Interviewer: The target is a protein kinase domain-containing protein from Actinoplanes, and the sequence may be one domain of it. Target sequence: MTAVSYAPAPRTVSGRTLADVLREDGPLPVARVRAIGLRLLDALVASHHGNLHPGTVLLHDDGRVALLGPAAGGPAAGDLISLGATLFAASGGRPGPLRPVIEDLLTADNPELAGPARAALAAAGH
The binder is a 63-residue minibinder. Starting binder sequence: MKKSKLYKLFEKLLEKYLKDKKESKSPDAKFSIRVMKVITKRFGGFLKENFGEKFYEKISKNI

The two are predicted to dock like this:
């Protein structure tokens, strides 16, 4: 079962923020960036964040992705735009087949665009 | 002084933006410009925390 969890997880899951991963390992392969994006979009559909950036994305060793910190209270529309920039950074500025979806995200000022963006991201590179 | 891969990434993004700003006709240049403006606007606190105020000011000044 792969879920975004708010559970009071007593288990320690070793993980790094996306910023840490980029700092230590460098840019991620496109397939990994796409997978991260899909999980983040699922999280944003459930709840907006308001402060999405590479430092607030936690990448668990088991493949789960979480958003760190309390929601900043920013507008939900900004989350999709921030996601586009976050995925661009994760790709090392070379998004390849993800570029059209990232371009769309960078102008997605309506949170209802999350569903269409997820569909486009899932289809990217096929 | 050793710069992290993350620092080098944002340096390269800034360098590409500056080049693209001067040569702003291609779709690649327009994309680079748009993404860099978003990064500066949305990631400001992150940039200050990870790279310091001077680095953030360098990016902001050129955007």
């Amino acid at each position: 079962m792969t879920a975004v969890s708010y559970a009071p997880a007593p288990r320690t899951v070793s993980g790094r923020t996306l910023a840490d991963v980029l700092r230590e390992d460098g840019p991620l392969p496109v397939a990994r960036v796409r997978a991260i994006g899909l999980r983040l979009l699922d999280a944003l559909v459930a709840s907006h964040h308001g402060n999405l950036h590479p430092g607030t994305v936690l990448l668990h060793d088991d493949g789960r992705v979480a958003l760190l910190g309390p929601a900043a209270g920013g507008p939900a529309a900004g989350d999709l735009i921030s996601l586009g920039a976050t995925l661009f950074a994760a790709s090392g500025g070379r998004p390849g087949p993800l570029r059209p979806v990232i371009e769309d995200l960078l102008t997605a000022d309506n949170p209802e665009l999350a569903g269409p963006a997820r569909a486009a991201l899932a289809a990217a590179g096929h | 002084m050793k710069k992290s891969k993350l620092y080098k990434l944002f340096e390269k993004l800034l360098e590409k933006y500056l080049k693209d700003k001067k040569e702003s006709k291609s779709p690649d240049a327009k994309f680079s410009i748009r993404v860099m403006k978003v990064i500066t606007k949305r990631f400001g606190g992150f940039l200050k925390e990870n790279f310091g105020e001077k680095f953030y000011e360098k990016i902001s000044k050129n955007i």

Designer: Everything here is computed, not measured: a structure prediction model supplies the structures, and each mutation's effect is inferred from how that model scores the interface.

Interviewer: Start with F31W + R34Y, both on the binder's helix 2. How does this mutant compare with the reference, meaning the best design so far?

Designer: It is a poorer predicted binder than the reference, which for now is the starting design. F31 packs on the target's F88, P95, R99, I102, E103 and L106, while W31 keeps only E103. Y34 gains a side-chain hydrogen bond to the backbone of L106 but loses R34's packing on T107. The larger tryptophan probably fits this patch badly, though the two mutations can't be separated. The reference stays.

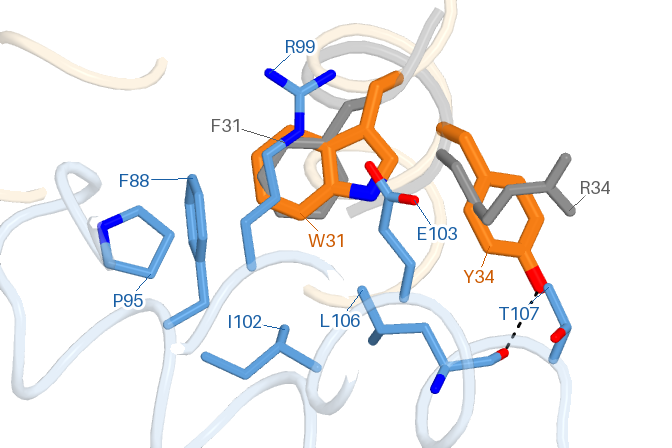
Close-up of F31W + R34Y, with old side chains gray, new ones orange and the target's F88, P95, R99, I102, E103, L106 and T107 blue. Here and below, any dashes link polar atoms that lie close in one sampled model; only those that persist from model to model count as bonds in the text.

Interviewer: Next, F31L + F43S, also on helix 2.

Designer: The modelled interface deteriorates sharply. L31 still packs on the target's F88, R99, I102, E103 and L106, losing only P95. S43 keeps just H53, where F43 also packs on P54, A85 and T86. A small polar serine can't fill the space of a phenylalanine, which may explain much of the loss, but this pair alone doesn't prove it. The reference is unchanged.

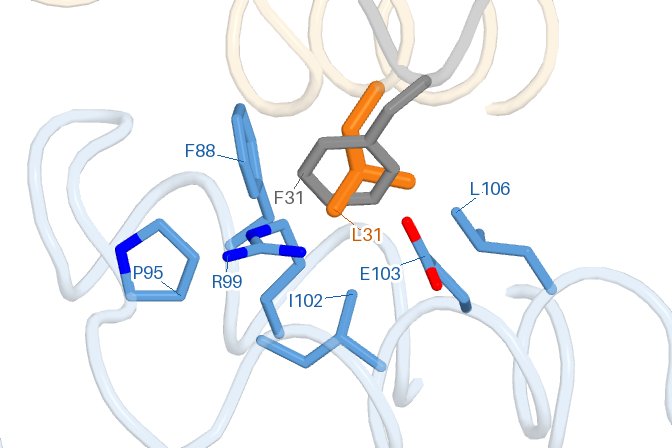
Close-up of F31L beside the target's F88, P95, R99, I102, E103 and L106.

Interviewer: What about F43Y by itself?

Designer: F43Y is predicted to bind more weakly, by a plain margin. Y43 still packs on the target's H53, P54 and A85, and its side chain adds hydrogen bonds to T86, including one to the backbone. Those contacts look good on paper, so they don't explain the result. Perhaps the added hydroxyl is unwelcome in a mostly nonpolar spot. F43 stays.

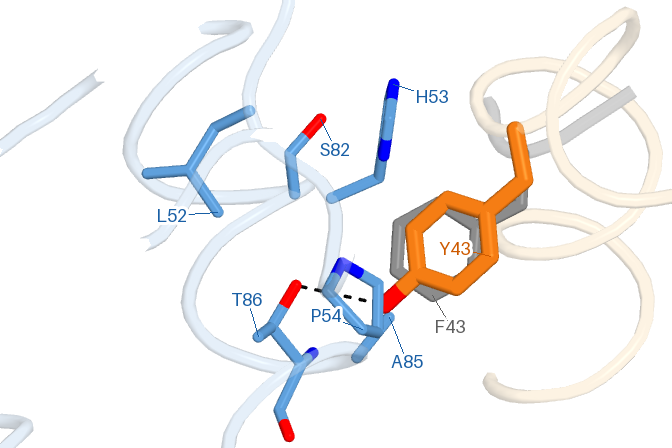
Close-up of F43Y beside the target's L52, H53, P54, S82, A85 and T86.

Interviewer: And F31I + F43V?

Designer: This mutant underperforms the reference in silico by a wide margin. The model offers no placement reliable enough to read new contacts from. What is at stake is the reference's packing: F31 on the target's F88, R99 and their neighbors, F43 on H53, P54, A85 and T86. Both replacements are nonpolar but smaller and not aromatic, so lost bulk is a reasonable guess, with the blame unassigned between them.

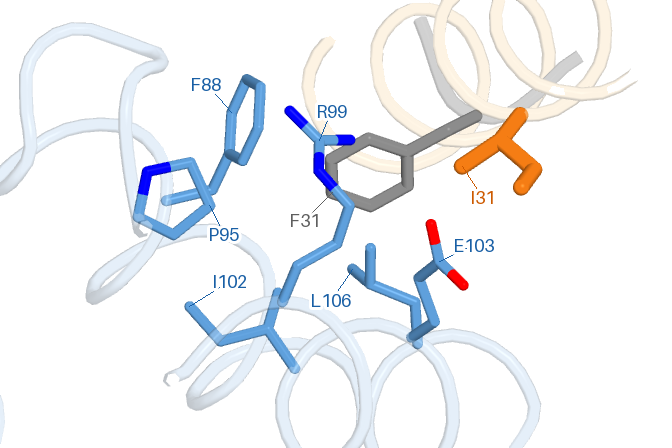
Close-up of F31I beside the target's F88, P95, R99, I102, E103 and L106.

Interviewer: F43T, then, alone.

Designer: F43T is predicted to impair binding severely. Again the mutant's pose is too uncertain to show what T43 touches. Threonine is smaller than phenylalanine and partly polar, so it probably can't replace the aromatic packing on the target's H53, P54, A85 and T86. The reference still has F43.

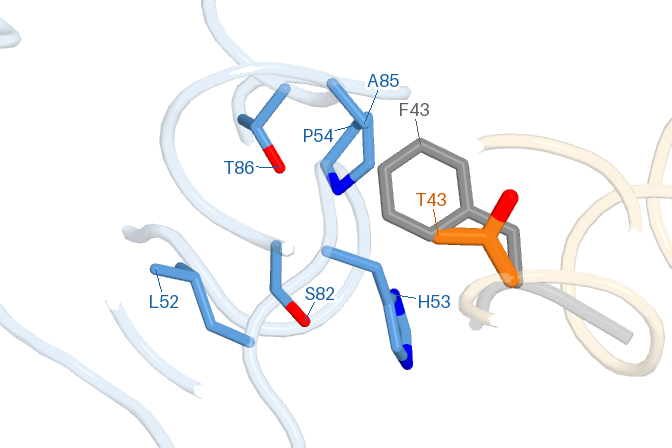
Close-up of F43T beside the target's L52, H53, P54, S82, A85 and T86.

Interviewer: Now F31L + R34K.

Designer: This mutant is predicted to bind more tightly, by a plain margin, and becomes the new reference. L31 packs on the target's F88, R99 and E103, fewer residues than F31 reaches. K34 keeps R34's packing on L106 and T107, along with its positive charge. Elsewhere, V38 gains A85 and F43 gains S82, while P27's backbone hydrogen bond to R99 disappears. The contacts don't clearly explain the gain, and it belongs to the pair.

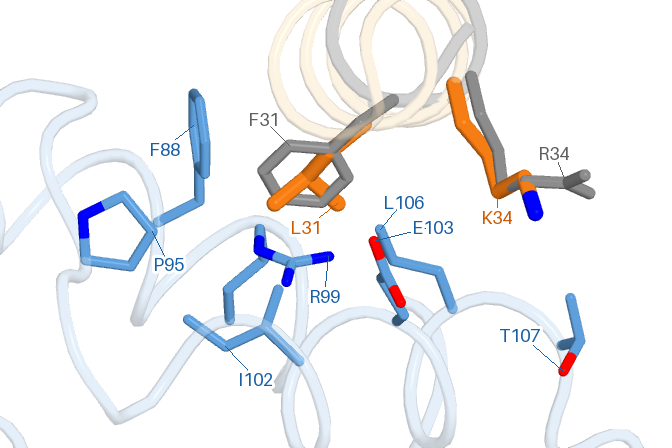
Close-up of F31L + R34K beside the target's F88, P95, R99, I102, E103, L106 and T107.

Interviewer: On that new reference, K34Y + F43H.

Designer: The mutant is a far poorer predicted binder. Neither new side chain can be placed with confidence, so only the old contacts are known: K34 on the target's L106 and T107, F43 on H53, P54, S82, A85 and T86. Histidine is more polar than phenylalanine and may suit that second patch less, but K34Y could share the blame. Neither mutation is carried forward.

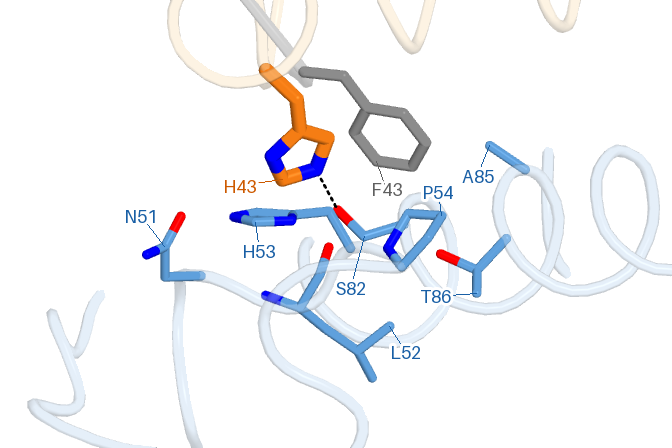
Close-up of F43H beside the target's N51, L52, H53, P54, S82, A85 and T86.

Interviewer: F43K?

Designer: Binding is predicted to weaken greatly. The model has no trustworthy position for K43. The likely problem is a charged, flexible side chain where F43 lays a nonpolar ring against the target's P54 and A85. The reference keeps its phenylalanine.

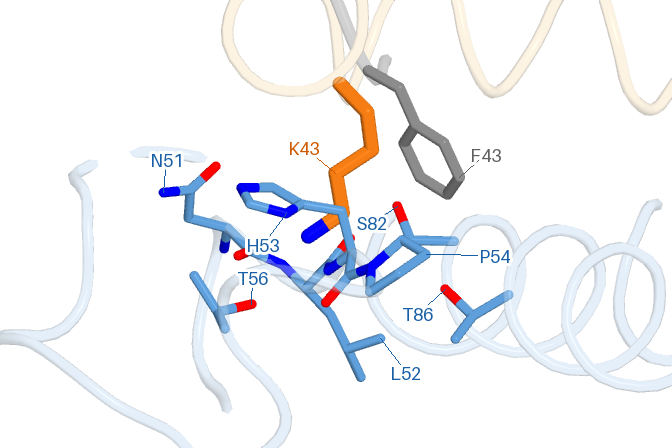
Close-up of F43K, the mutant laid onto the earlier design's pose, beside the target's N51, L52, H53, P54, T56, S82 and T86.

Interviewer: L31D + N50F puts an acid at one end of helix 2 and a ring near the other.

Designer: It underperforms heavily in silico, and its pose is unreliable. In the reference, L31 packs on the target's F88, R99 and E103, and N50 hydrogen-bonds to R23. Aspartate gives up nonpolar packing and brings a negative charge near E103, while phenylalanine can't make N50's side-chain hydrogen bond. Either change could hurt; the pair doesn't say which matters more.

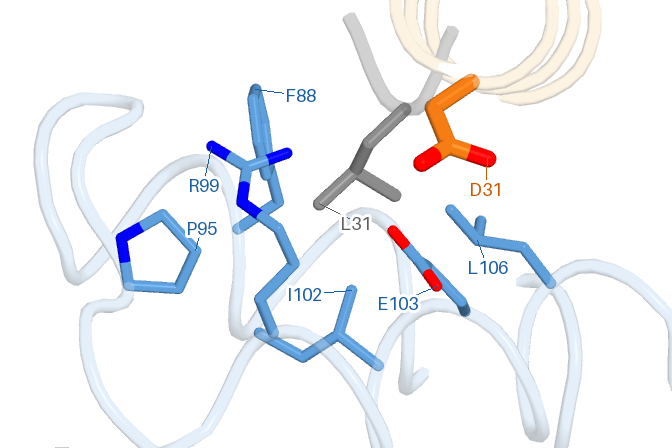
Close-up of L31D beside the target's F88, P95, R99, I102, E103 and L106.

Interviewer: Over to helix 1, with K5F.

Designer: K5F sharply worsens the modelled interface. K5 packs on the target's D25 and G26; F5 shifts to G26, P27 and G92, and D25 is lost. Swapping a positive charge for a nonpolar ring beside an acidic residue is a plausible cause. There are distant losses too: K34 no longer packs on L106 or T107, nor F43 on T86. K5 remains.

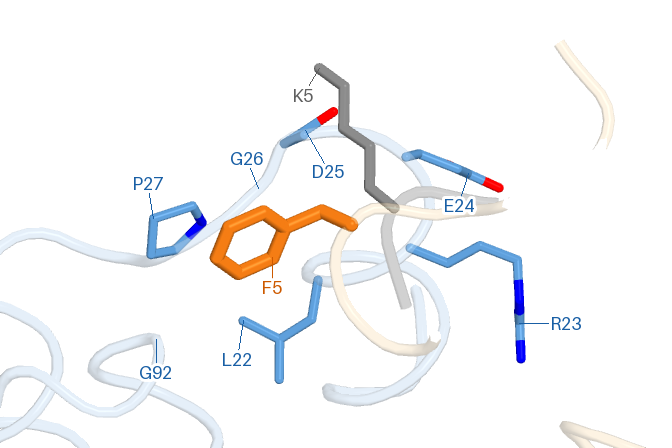
Close-up of K5F beside the target's L22, R23, E24, D25, G26, P27 and G92.

Interviewer: D28A, at a helix 2 residue facing the target's R99?

Designer: Predicted binding is essentially unchanged. D28 forms a salt bridge with R99, and A28 has only a marginal contact there. L13 picks up packing on the target's A89, which may offset some of the loss. The inference is that this salt bridge adds little to the prediction. With no gain to carry forward, the reference keeps D28.

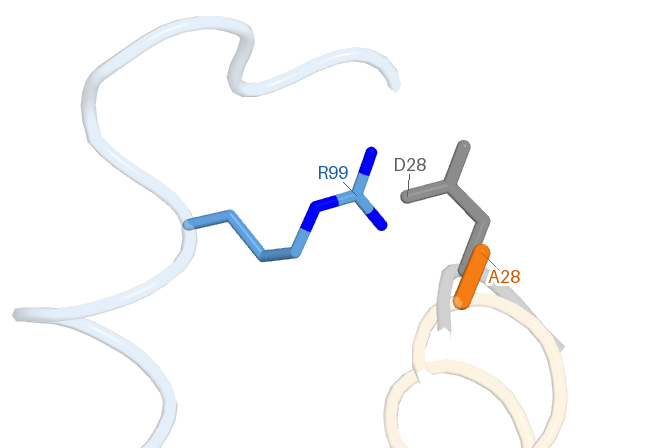
Close-up of D28A beside the target's R99.

Interviewer: F46Y, farther along helix 2?

Designer: F46Y is predicted to be a much weaker binder. F46 packs on the target's A19, H53, P54 and G55, whereas Y46 holds only H53 and G55. The extra hydroxyl makes the ring more polar, which may not suit the nonpolar contacts with A19 and P54. The mutation is dropped.

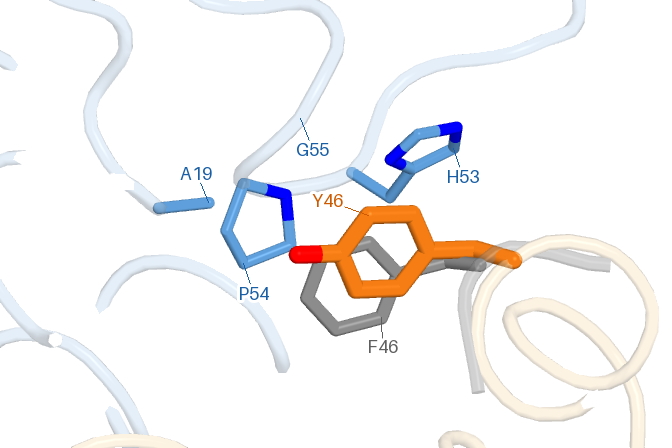
Close-up of F46Y beside the target's A19, H53, P54 and G55.

Interviewer: V35L adds a little bulk in the middle of helix 2.

Designer: And the mutant falls far behind the reference in silico. L35 touches the same target residues as V35: A85, F88 and L106. The losses are around it, where L31 drops F88, V38 drops A85 and F43 drops S82. The larger side chain may be crowding its neighbors. V35 stays.

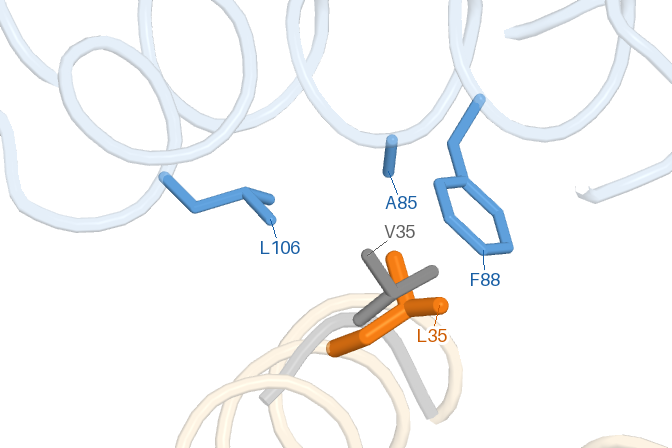
Close-up of V35L beside the target's A85, F88 and L106.

Interviewer: L6W, on helix 1?

Designer: L6W is predicted to impair binding badly. L6 packs on the target's A19, L22 and R23; W6 trades L22 for G55. Meanwhile K5 loses G26, and L9 loses A89 and G92. P27 gains R99 and S32 gains F88, without rescuing the prediction. Tryptophan's size probably disturbs the helix's fit, so L6 is kept.

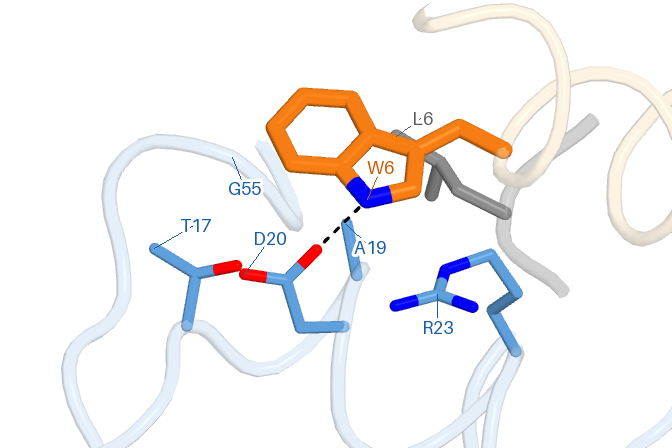
Close-up of L6W, the old binder laid onto the new pose, beside the target's T17, A19, D20, R23 and G55.

Interviewer: R42Q + F43H, neighbors on helix 2.

Designer: The pair is predicted to bind far more weakly, and the model can't settle where either side chain goes. In the reference, R42 packs on the target's G78 and I81, and F43 on H53, P54, S82, A85 and T86. Q42 loses a positive charge and H43 a nonpolar ring, but the separate effects are unknown. The reference holds.

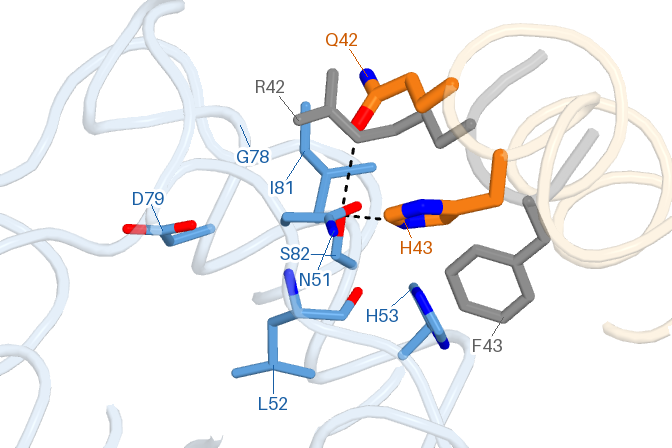
Close-up of R42Q + F43H beside the target's N51, L52, H53, G78, D79, I81 and S82.

Interviewer: K5E, which reverses the charge at position 5?

Designer: K5E is a poorer predicted binder, by a plain margin. E5 packs on the target's R23 and G26 and no longer on D25. A negative side chain near D25 and E24 probably meets repulsion, even with R23 close by. Lysine stays at position 5.

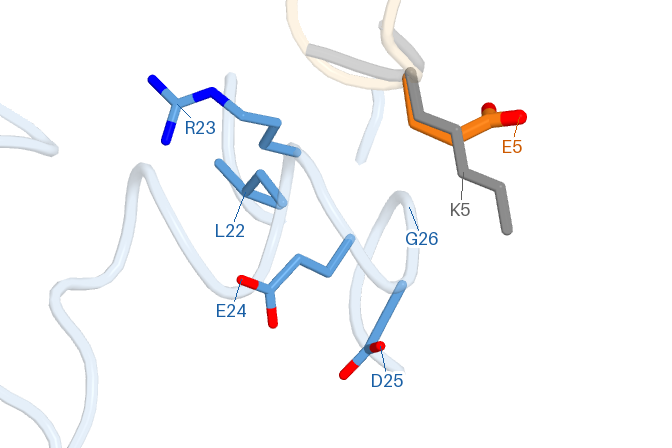
Close-up of K5E beside the target's L22, R23, E24, D25 and G26.

Interviewer: V35A goes smaller at position 35.

Designer: V35A outperforms the reference in silico, plainly, and becomes the new reference. A35 itself packs only on the target's F88, giving up A85 and L106. Helix 1 gains instead: L9 reaches P27, and F10 and L13 both reach A89. A smaller side chain may let the helices settle closer to the target.

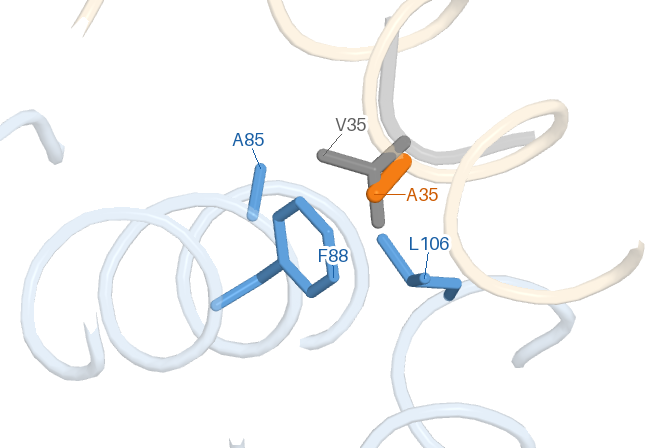
Close-up of V35A beside the target's A85, F88 and L106.

Interviewer: With A35 in place, F46Y + N50H?

Designer: The modelled interface deteriorates, by a plain margin. Y46 keeps the target's H53 and G55 but loses A19 and P54, and H50 has no lasting contact in place of N50's hydrogen bond to R23. L9, F10 and F43 each lose a contact as well. More polarity at 46 and the missing hydrogen bond are both plausible causes. The reference is unchanged.

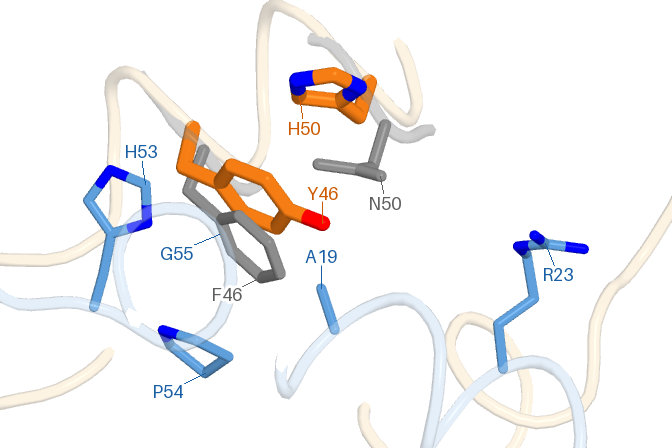
Close-up of F46Y + N50H beside the target's A19, R23, H53, P54 and G55.

Interviewer: So which design finishes as the best?

Designer: The one with F31L + R34K + V35A, predicted to bind far more tightly than the starting design. Final binder sequence: MKKSKLYKLFEKLLEKYLKDKKESKSPDAKLSIKAMKVITKRFGGFLKENFGEKFYEKISKNI

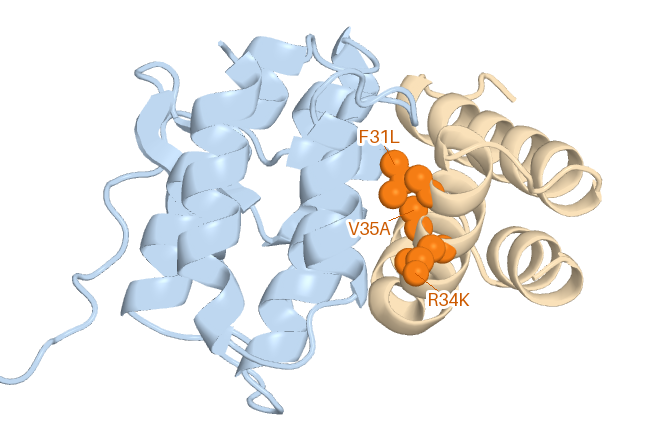
The whole final complex, target pale blue and binder pale orange, with the side chains that differ from the start as orange spheres.

Interviewer: What does this target want from a binder?

Designer: Above all, the predictions favor phenylalanine at 43 and 46, against the target's H53 and P54. At 43, tyrosine, threonine and lysine each lose alone, and serine, valine and histidine lose in company. At 46, even tyrosine loses. Avoid adding polarity at either position, or shrinking 43.

Helix 1 needs a leucine at 6, not a bulky tryptophan, and a positive lysine at 5 near D25; phenylalanine and glutamate both do worse there. Position 35 favors a small side chain: alanine beats valine, and leucine loses.

Leucine at 31 and lysine at 34 are favored as a pair, packing along F88, R99, E103, L106 and T107, but their separate shares are unknown. N50's hydrogen bond to R23 looks worth keeping, although it is only ever tested alongside other mutations, as is R42. The salt bridge from D28 to R99 seems optional.